Mutating a minibinder against PtsN

The target is PtsN, a PTS IIA-like nitrogen regulatory protein from Idiomarinaceae, and the binder is a 66-residue miniprotein.

Target sequence: MNLKDILSPDSTRVAVAENSKKKILELVSQLVAPKLAGVSKADIFASLLQRERLGSTGIGLGIAIPHGRLENAGQPVAALLTLASPVDFDSIDNQPVDIIFALLVPKENPEMHLQTLSAVASQLNQKDCCRALRQAATSAELYEAFTKDYEPNPCN

Starting binder sequence: GPLEIIEFTLTPDDPNFDKAEFNEYIKEELVIIAIQYNLTPDERRELRASGKRLPGGSRTFRLVRQ

Backbone model:
């Protein structure tokens, strides 16, 4: 999975001021809507809320991966944010979130959804990645920090 | 050495929940847990197979590691 294929620099933001789950999901919807031809911002927001209602997408350690599946989306798209102050996201470890990686995928490809989620979660499970994300001062630095190859087990 | 127990329950919010949607949610949570605990392929299979349905549609999972 090539993470550069799902994230655009246009959809990365550092030190975002939004301070509630709802406002963060609204911002994500606004950021990705231009990348999703034929899908409204309202439909994107509804899909994110629908998934969040099943159970929080806060995966712990200050990270959330809000996601949704959309009819008529042609390709997966993402947004990556760091938050100016950590925000309650009802995460499984009860820690507030300061890193948001939002993911929208076509409904027509459930295997791609799980593969994409796995690749994103694996990247965010790497401590060097998260450290670099939290240190980024610009959108370009944030994008580079997330799309960099990290080598947790290089032996062969 | 100490045993590590991974145990969790996923509960539908709505009594009229969409079963297919809930099953996809379960698959997502299993992927996340497998990554966070660095589960081996055998452990991933064991955790998924441990799933039990509870009254009300909840699903509970349990894995004991060495």
């Amino acid at each position: 999975m090539n993470l550069k294929d799902i994230l655009s620099p246009d959809s990365t933001r550092v030190a975002v001021a939004e301070n509630s789950k709802k406002k963060i999901l609204e911002l994500v919807s606004q950021l990705v809507a231009p990348k999703l031809a034929g899908v409204s911002k309202a439909d994107i927001f509804a899909s994110l809320l629908q998934r969040e209602r099943l159970g929080s997408t806060g995966i712990g350690l200050g990270i959330a991966i809000p996601h949704g599946r959309l009819e008529n989306a042609g390709q997966p798209v993402a947004a990556l944010l760091t938050l100016a102050s950590p925000v309650d996201f009802d995460s499984i470890d009860n820690q507030p979130v300061d890193i948001i990686f939002a993911l929208l995928v076509p409904k027509e490809n459930p295997e791609m959804h799980l593969q994409t989620l796995s690749a994103v979660a694996s990247q965010l499970n790497q401590k060097d990645c998260c450290r670099a994300l939290r240190q980024a001062a610009t959108s370009a630095e944030l994008y580079e920090a997330f799309t960099k190859d990290y080598e947790p087990n290089p032996c062969n | 050495g100490p045993l590590e127990i991974i145990e969790f329950t996923l509960t539908p919010d709505d009594p009229n929940f969409d079963k297919a949607e809930f099953n996809e949610y379960i698959k997502e949570e299993l992927v996340i847990i497998a990554i966070q605990y660095n589960l081996t392929p055998d452990e991933r299979r064991e955790l998924r197979a441990s799933g039990k349905r509870l009254p009300g549609g909840s699903r509970t999972f349990r894995l004991v590691r060495q």

The site on PtsN includes a helical stretch bearing Arg51 and Leu54, a loop containing Ile59 and Gly60, strand residues His67 and Arg69, Ile92 in another loop, and a helical face running from Pro110 to Asn125. The starting binder meets it mainly through its first helix. All structures and changes in binding described here are computed, and none has been checked by measurement. Each mutant is made from, and compared with, the best design so far, called the incumbent.

The first mutant, K27D+E29D, is predicted to bind much worse than the starting design. In the binder's helix, Lys27 lies against target Leu114 and Glu29 forms a salt bridge with target Arg51. The mutant cannot be placed reliably, so its contacts are unknown. Aspartate is short and a poor helix former, which may matter at either position.

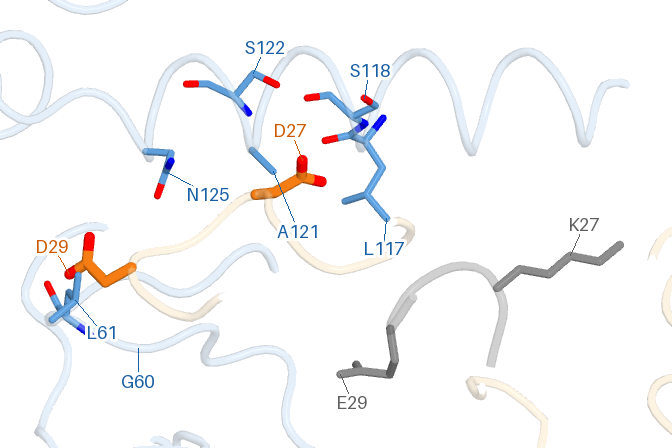
K27D+E29D laid onto the earlier pose, with old side chains gray, new ones orange and target residues, including Leu117, Ser118 and Ala121, blue. Throughout, dashed lines are the polar contacts of just the one model drawn; the text follows the consensus of the predictions, so the two can differ.

With Y25W, predicted binding is stronger. Binder Tyr25, also in the helix, rests on target Arg51, Leu54 and Gly55 and hydrogen-bonds to the Leu54 backbone. Tryptophan gives up that bond but covers the same residues, perhaps more fully. Binder Asp13 gains a backbone hydrogen bond with Leu54, while Glu29 loses its salt bridge. This mutant becomes the incumbent.

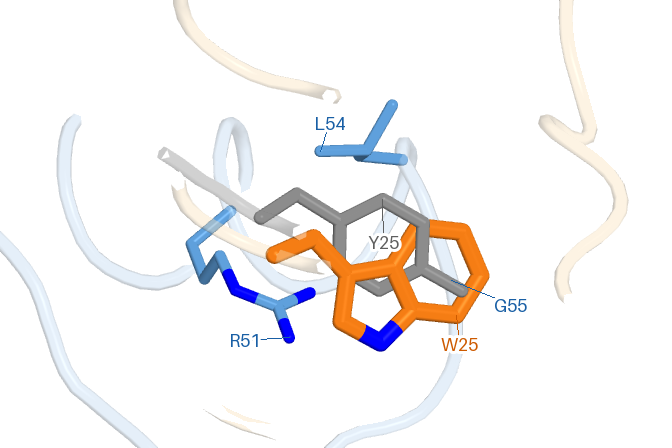
Y25W beside target Arg51, Leu54 and Gly55.

F17W+N38R has much lower predicted affinity. Both binder residues sit in loops and originally only graze the target. Trp17 now meets target Gln50, and Arg38 hydrogen-bonds to the backbone of target Asn125. The binder shifts, however, losing its bonds to Leu54, Gln50 and Arg69, which may outweigh the new contacts.

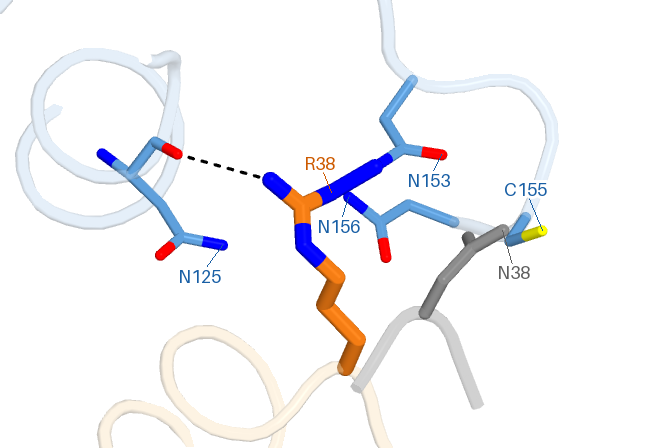
N38R near target Asn125, Asn153 and Cys155.

D13E leaves predicted binding about the same. This binder loop residue keeps its backbone hydrogen bond with target Leu54, and its packing moves from Leu54 to Gly55. A bond between main chains plausibly tolerates a slightly longer side chain. The incumbent stays.

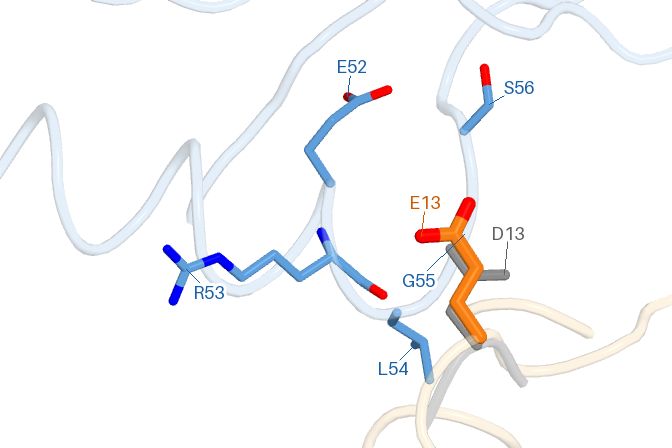
D13E beside target Arg53, Leu54 and Gly55.

For F22A+E24K, predicted binding is much weaker, and no dependable pose emerges. In the incumbent's helix, Phe22 brushes target Leu54 and Glu24 pairs with target Arg69. Lysine cannot make that salt bridge, and removing the phenyl ring may loosen the binder's own fold, but the two effects cannot be separated.

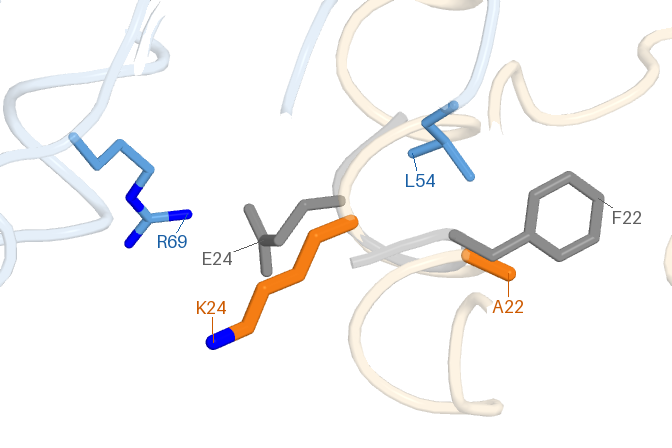
E24K+F22A laid onto the earlier pose, with target Leu54 and Arg69.

P12S+E29D is predicted to bind far worse. The binder's loop loses the light touch of Pro12 on target Leu54, while Asp29 forms a salt bridge with target Arg51 that the incumbent's Glu29 lacks. The pose shifts, the backbone bond to Leu54 passes from binder Asp13 to Thr11, and the bonds to target Gln50 and Arg69 disappear. A new salt bridge is no guarantee of improvement.

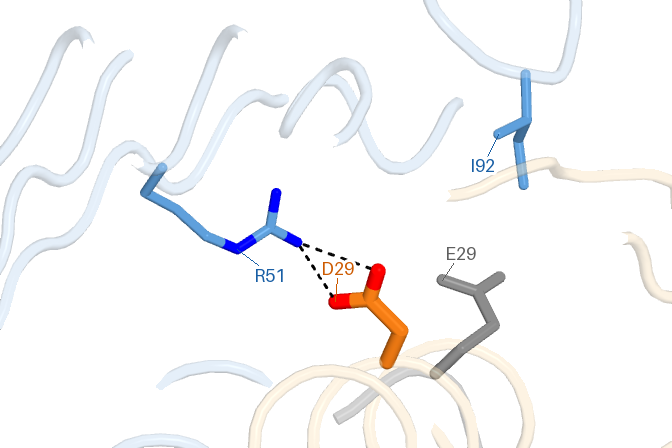
E29D with target Arg51 and Ile92.

Predicted affinity is higher for E29Q+V31A. Binder Glu29 only skims target Ile92, whereas neutral Gln29 hydrogen-bonds to Arg51. Val31 sits against target Ser118, and the smaller Ala31 makes only slight contact there and with Leu114. The binder moves, bringing Trp25 against target His67 and Arg69. Here too Thr11 takes over the Leu54 bond and the earlier Gln50 and Arg69 bonds go, so those changes alone cannot explain the preceding result. Less bulk at 31 may let the helix settle differently, though neither mutation is tested alone. Both are carried forward.

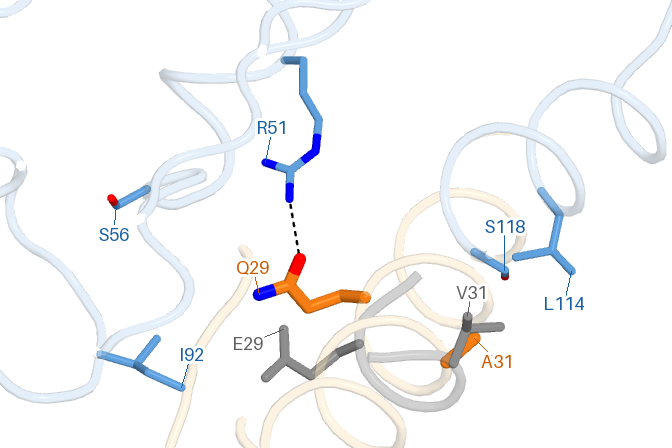
E29Q+V31A with target Arg51, Ile92, Leu114 and Ser118.

L10F+N38D makes predicted binding much weaker. Leu10, on the binder's first strand, lies at the edge of target Arg51, Leu54 and Gly55, and Asn38 now hydrogen-bonds to target Asn125. Neither replacement keeps a steady contact, and the Thr11 backbone bond is lost too. Aspartate lacks asparagine's side-chain hydrogen-bond donor, which is one possible cause.

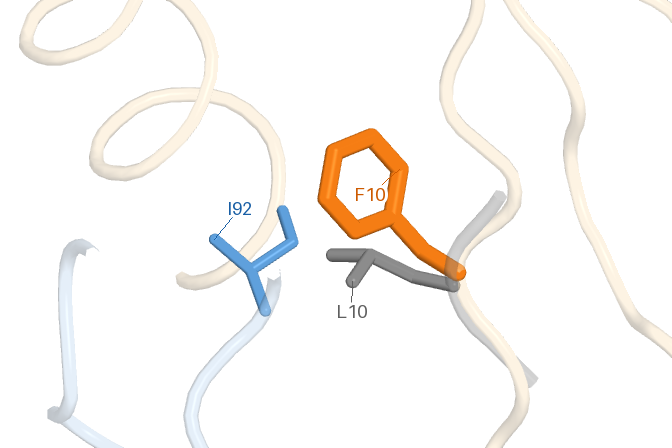
L10F with target Ile92, the old binder laid onto the new pose.

E21I is predicted to bind about as well as the incumbent, which is retained. Binder Glu21 has only marginal contact with target Arg69 and Lys107, and isoleucine remains just within reach of Arg69. This helix position seems too peripheral for its charge to matter much.

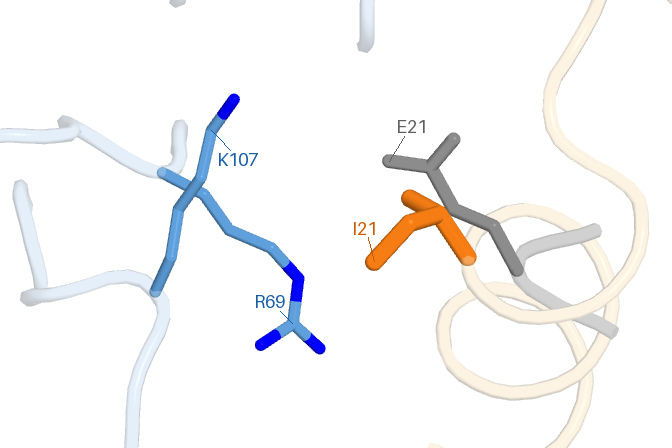
E21I near target Arg69 and Lys107.

With E24D+W25F, predicted affinity is lower. Binder Asp24 gains a salt bridge with target Arg69. Phe25 keeps Arg51 and Leu54 but trades His67 and Arg69 for Gly55 and Thr57. The hydrogen bonds from binder Thr11 and Gln29 vanish, as does Glu28's contact with target Leu114. New bonds to target Arg53 and Gln50 apparently do not compensate.

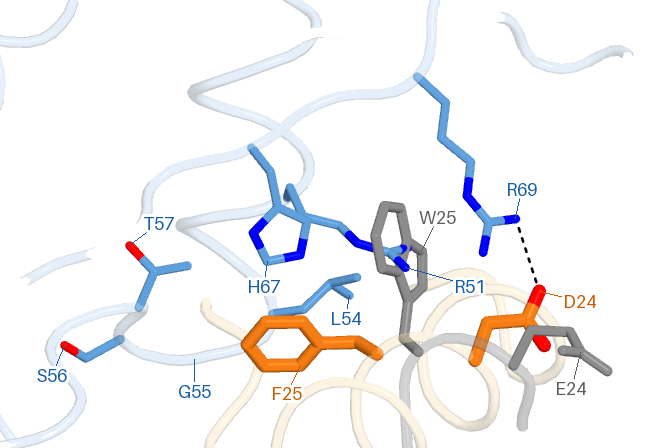
W25F+E24D with target Arg51, Leu54, Thr57, His67 and Arg69.

E28A+Y37M is predicted to bind much worse, and its position on the target is uncertain. In the incumbent's helix, Glu28 hydrogen-bonds to target His67 and lies across Leu114 and Leu117, while Tyr37 bonds to the backbone of target Ile59 and leans on Ile92. Each combines polar and nonpolar contact in a way its replacement cannot, so either loss could be responsible.

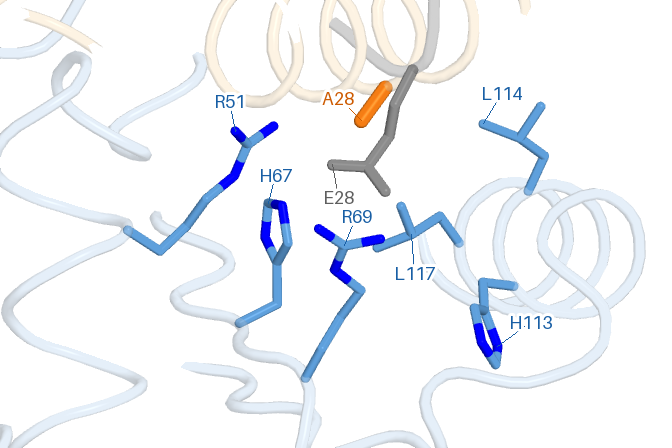
E28A with target His67, Arg69, Leu114 and Leu117.

Predicted binding is essentially unchanged by W25V+Q29W. Binder Val25 still meets target Arg51 and Leu54 but no longer reaches His67 or Arg69. Trp29 exchanges the Arg51 hydrogen bond for packing against target Gly58, Ile59 and Ile92, and the pose shifts. Surface gained at one position may offset surface lost at the other. Neither mutation is kept.

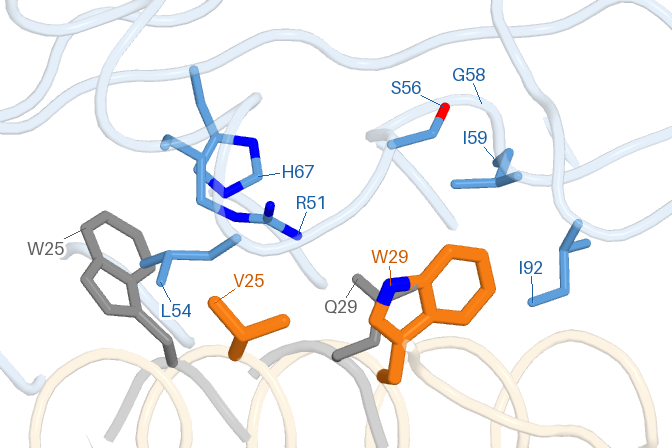
W25V+Q29W with target Arg51, Leu54, Ile59 and Ile92.

The single mutation L10V gives much lower predicted affinity. Binder Leu10 makes only light contact, and valine still grazes target Leu54, so the local change hardly explains the result. The losses are farther away: binder Ile33 leaves target Ile92, and Gln36 and Tyr37 lose their hydrogen bonds to the backbone of target Gly60 and Ile59. Leucine may help hold the binder's strand and helix in register, a role that phenylalanine might also fill poorly.

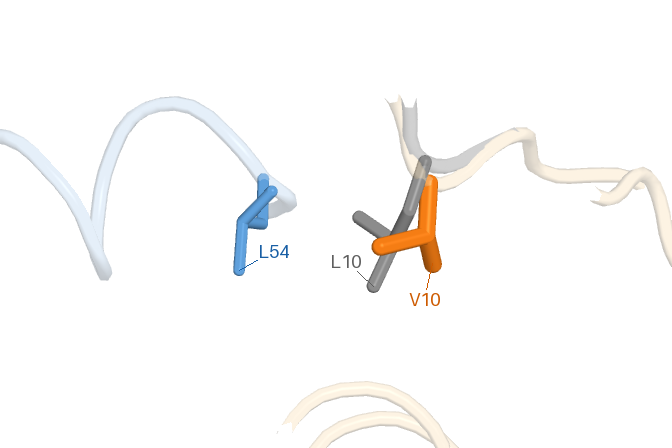
L10V with target Leu54, the old binder laid onto the new pose.

T9M+F22W is predicted to bind far worse and yields no trustworthy pose. Binder Thr9, on the strand, and Phe22, on the helix, have only glancing contact near target Leu54. Those contacts offer little explanation, although larger side chains could disturb the binder's own packing.

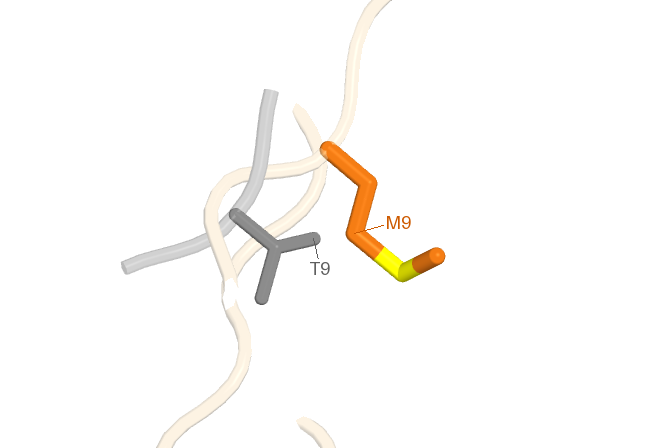
T9M, with no target residue close enough to be drawn.

For E24R+W25D, predicted binding is stronger. Binder Glu24 scarcely reaches target Arg69, whereas Arg24 lies against target Pro110. Asp25 keeps tryptophan's contacts with Arg51 and Leu54, gives up His67, and forms a salt bridge with Arg69. Binder Phe22 also closes onto Leu54. An acid between the target's arginines may suit this spot, and position 25 evidently need not be aromatic, but the credit belongs to the pair. It becomes the incumbent.

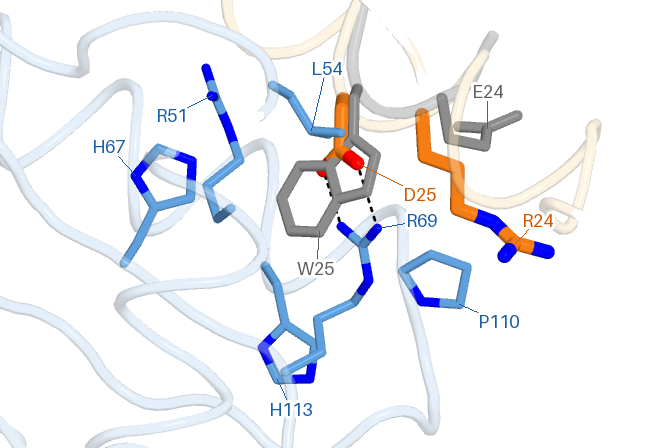
W25D+E24R with target Arg51, Leu54, Arg69 and Pro110.

Predicted affinity is much lower with E28P+Q36I, for which no reliable pose is found. Binder Glu28 now pairs with target Arg69 while covering Leu114 and Leu117, and Gln36 rests on target Ile59 and bonds to the Gly60 backbone. Neither new side chain can make those polar contacts, and proline probably distorts the helix.

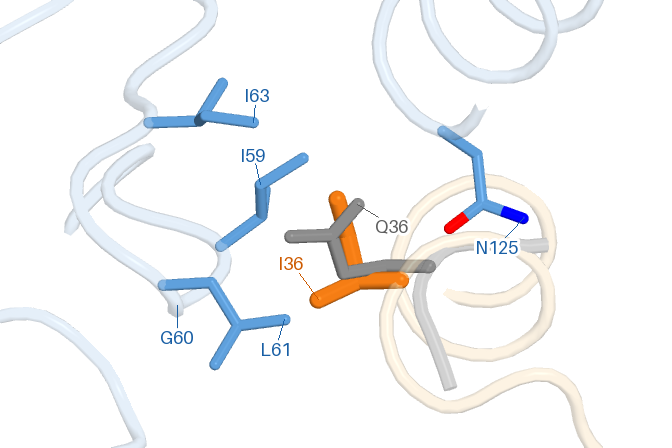
Q36I laid onto the earlier pose, with target Ile59, Gly60 and Leu61.

A31K+I33E is also predicted to bind much worse, with its placement unresolved. Binder Ala31 sits close to target Leu114 and Ser118, and Ile33 presses against target Ile92. Lysine may be too large for the first position, and glutamate would put a charge against a hydrophobic partner at the second.

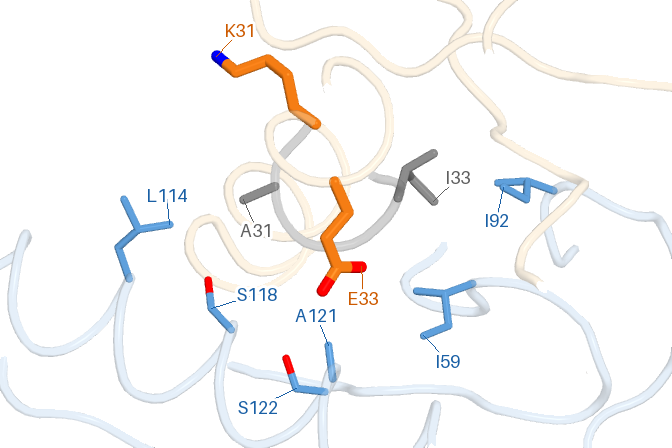
I33E+A31K laid onto the earlier pose, with target Ile92, Leu114 and Ser118.

N38F makes predicted binding much weaker, and the mutant cannot be positioned with confidence. Binder Asn38, just past the helix, hydrogen-bonds to target Asn125, which a phenyl ring cannot do. Arginine and aspartate also fared badly here, though with other mutations, suggesting that asparagine's size and neutral amide suit this position.

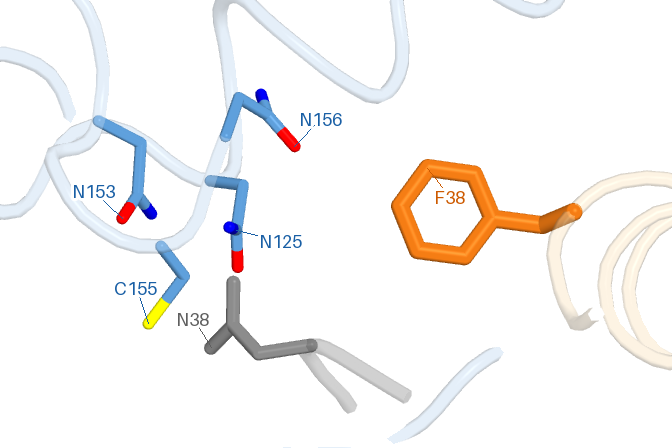
N38F laid onto the earlier pose, with target Asn125, Asn153 and Cys155.

The best design overall is the incumbent produced by E24R+W25D. It differs from the start by E24R+Y25D+E29Q+V31A, is predicted to bind far better, and has a confidently modelled interface.

Final binder sequence: GPLEIIEFTLTPDDPNFDKAEFNRDIKEQLAIIAIQYNLTPDERRELRASGKRLPGGSRTFRLVRQ

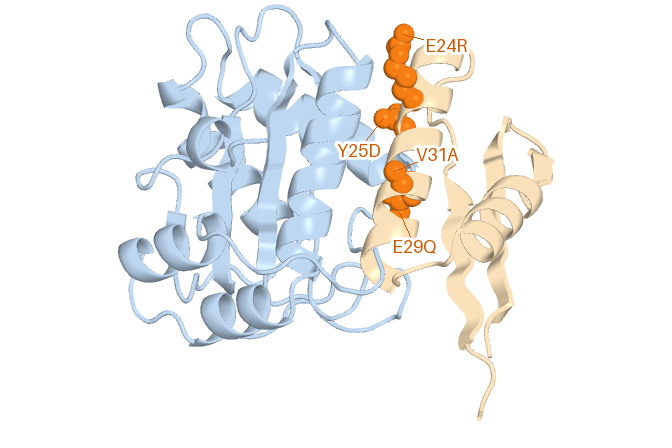
The final complex, with the target pale blue, the binder pale orange and side chains that differ from the start as orange spheres.

Against PtsN, the predictions favor a helix that combines hydrophobic packing with well-placed polar groups. Binder Ile32 covers target Ile59, Leu117 and Ala121, Ile35 covers Ser118, Ala121 and Ser122, and Ile33 meets Ile92, although none of the three is tested alone. Toward the target's arginines, the favored arrangement has Asp25 and Glu28 pairing with Arg69, Gln29 bonding to Arg51, and Arg24 alongside on Pro110. Position 25 contacts Arg51 and Leu54 whichever side chain is tried, and position 31 does well with a small residue.

At the helix's far end, the models favor hydrogen-bonding side chains: Gln36 and Tyr37 for the backbone of target Gly60 and Ile59, and Asn38 for Asn125. On the other side, binder Leu10 and Phe22 lie against target Leu54, while Thr11 bonds to its backbone. Positions 13 and 21 tolerate the changes tried.

The predictions argue most directly against shortening Leu10 or putting an aromatic ring at 38. Paired mutations also suggest avoiding replacement of Phe22 or Glu28, aspartate at 29, and charges at 31 and 33. An added salt bridge appears worthwhile only when the rest of the interface stays well seated.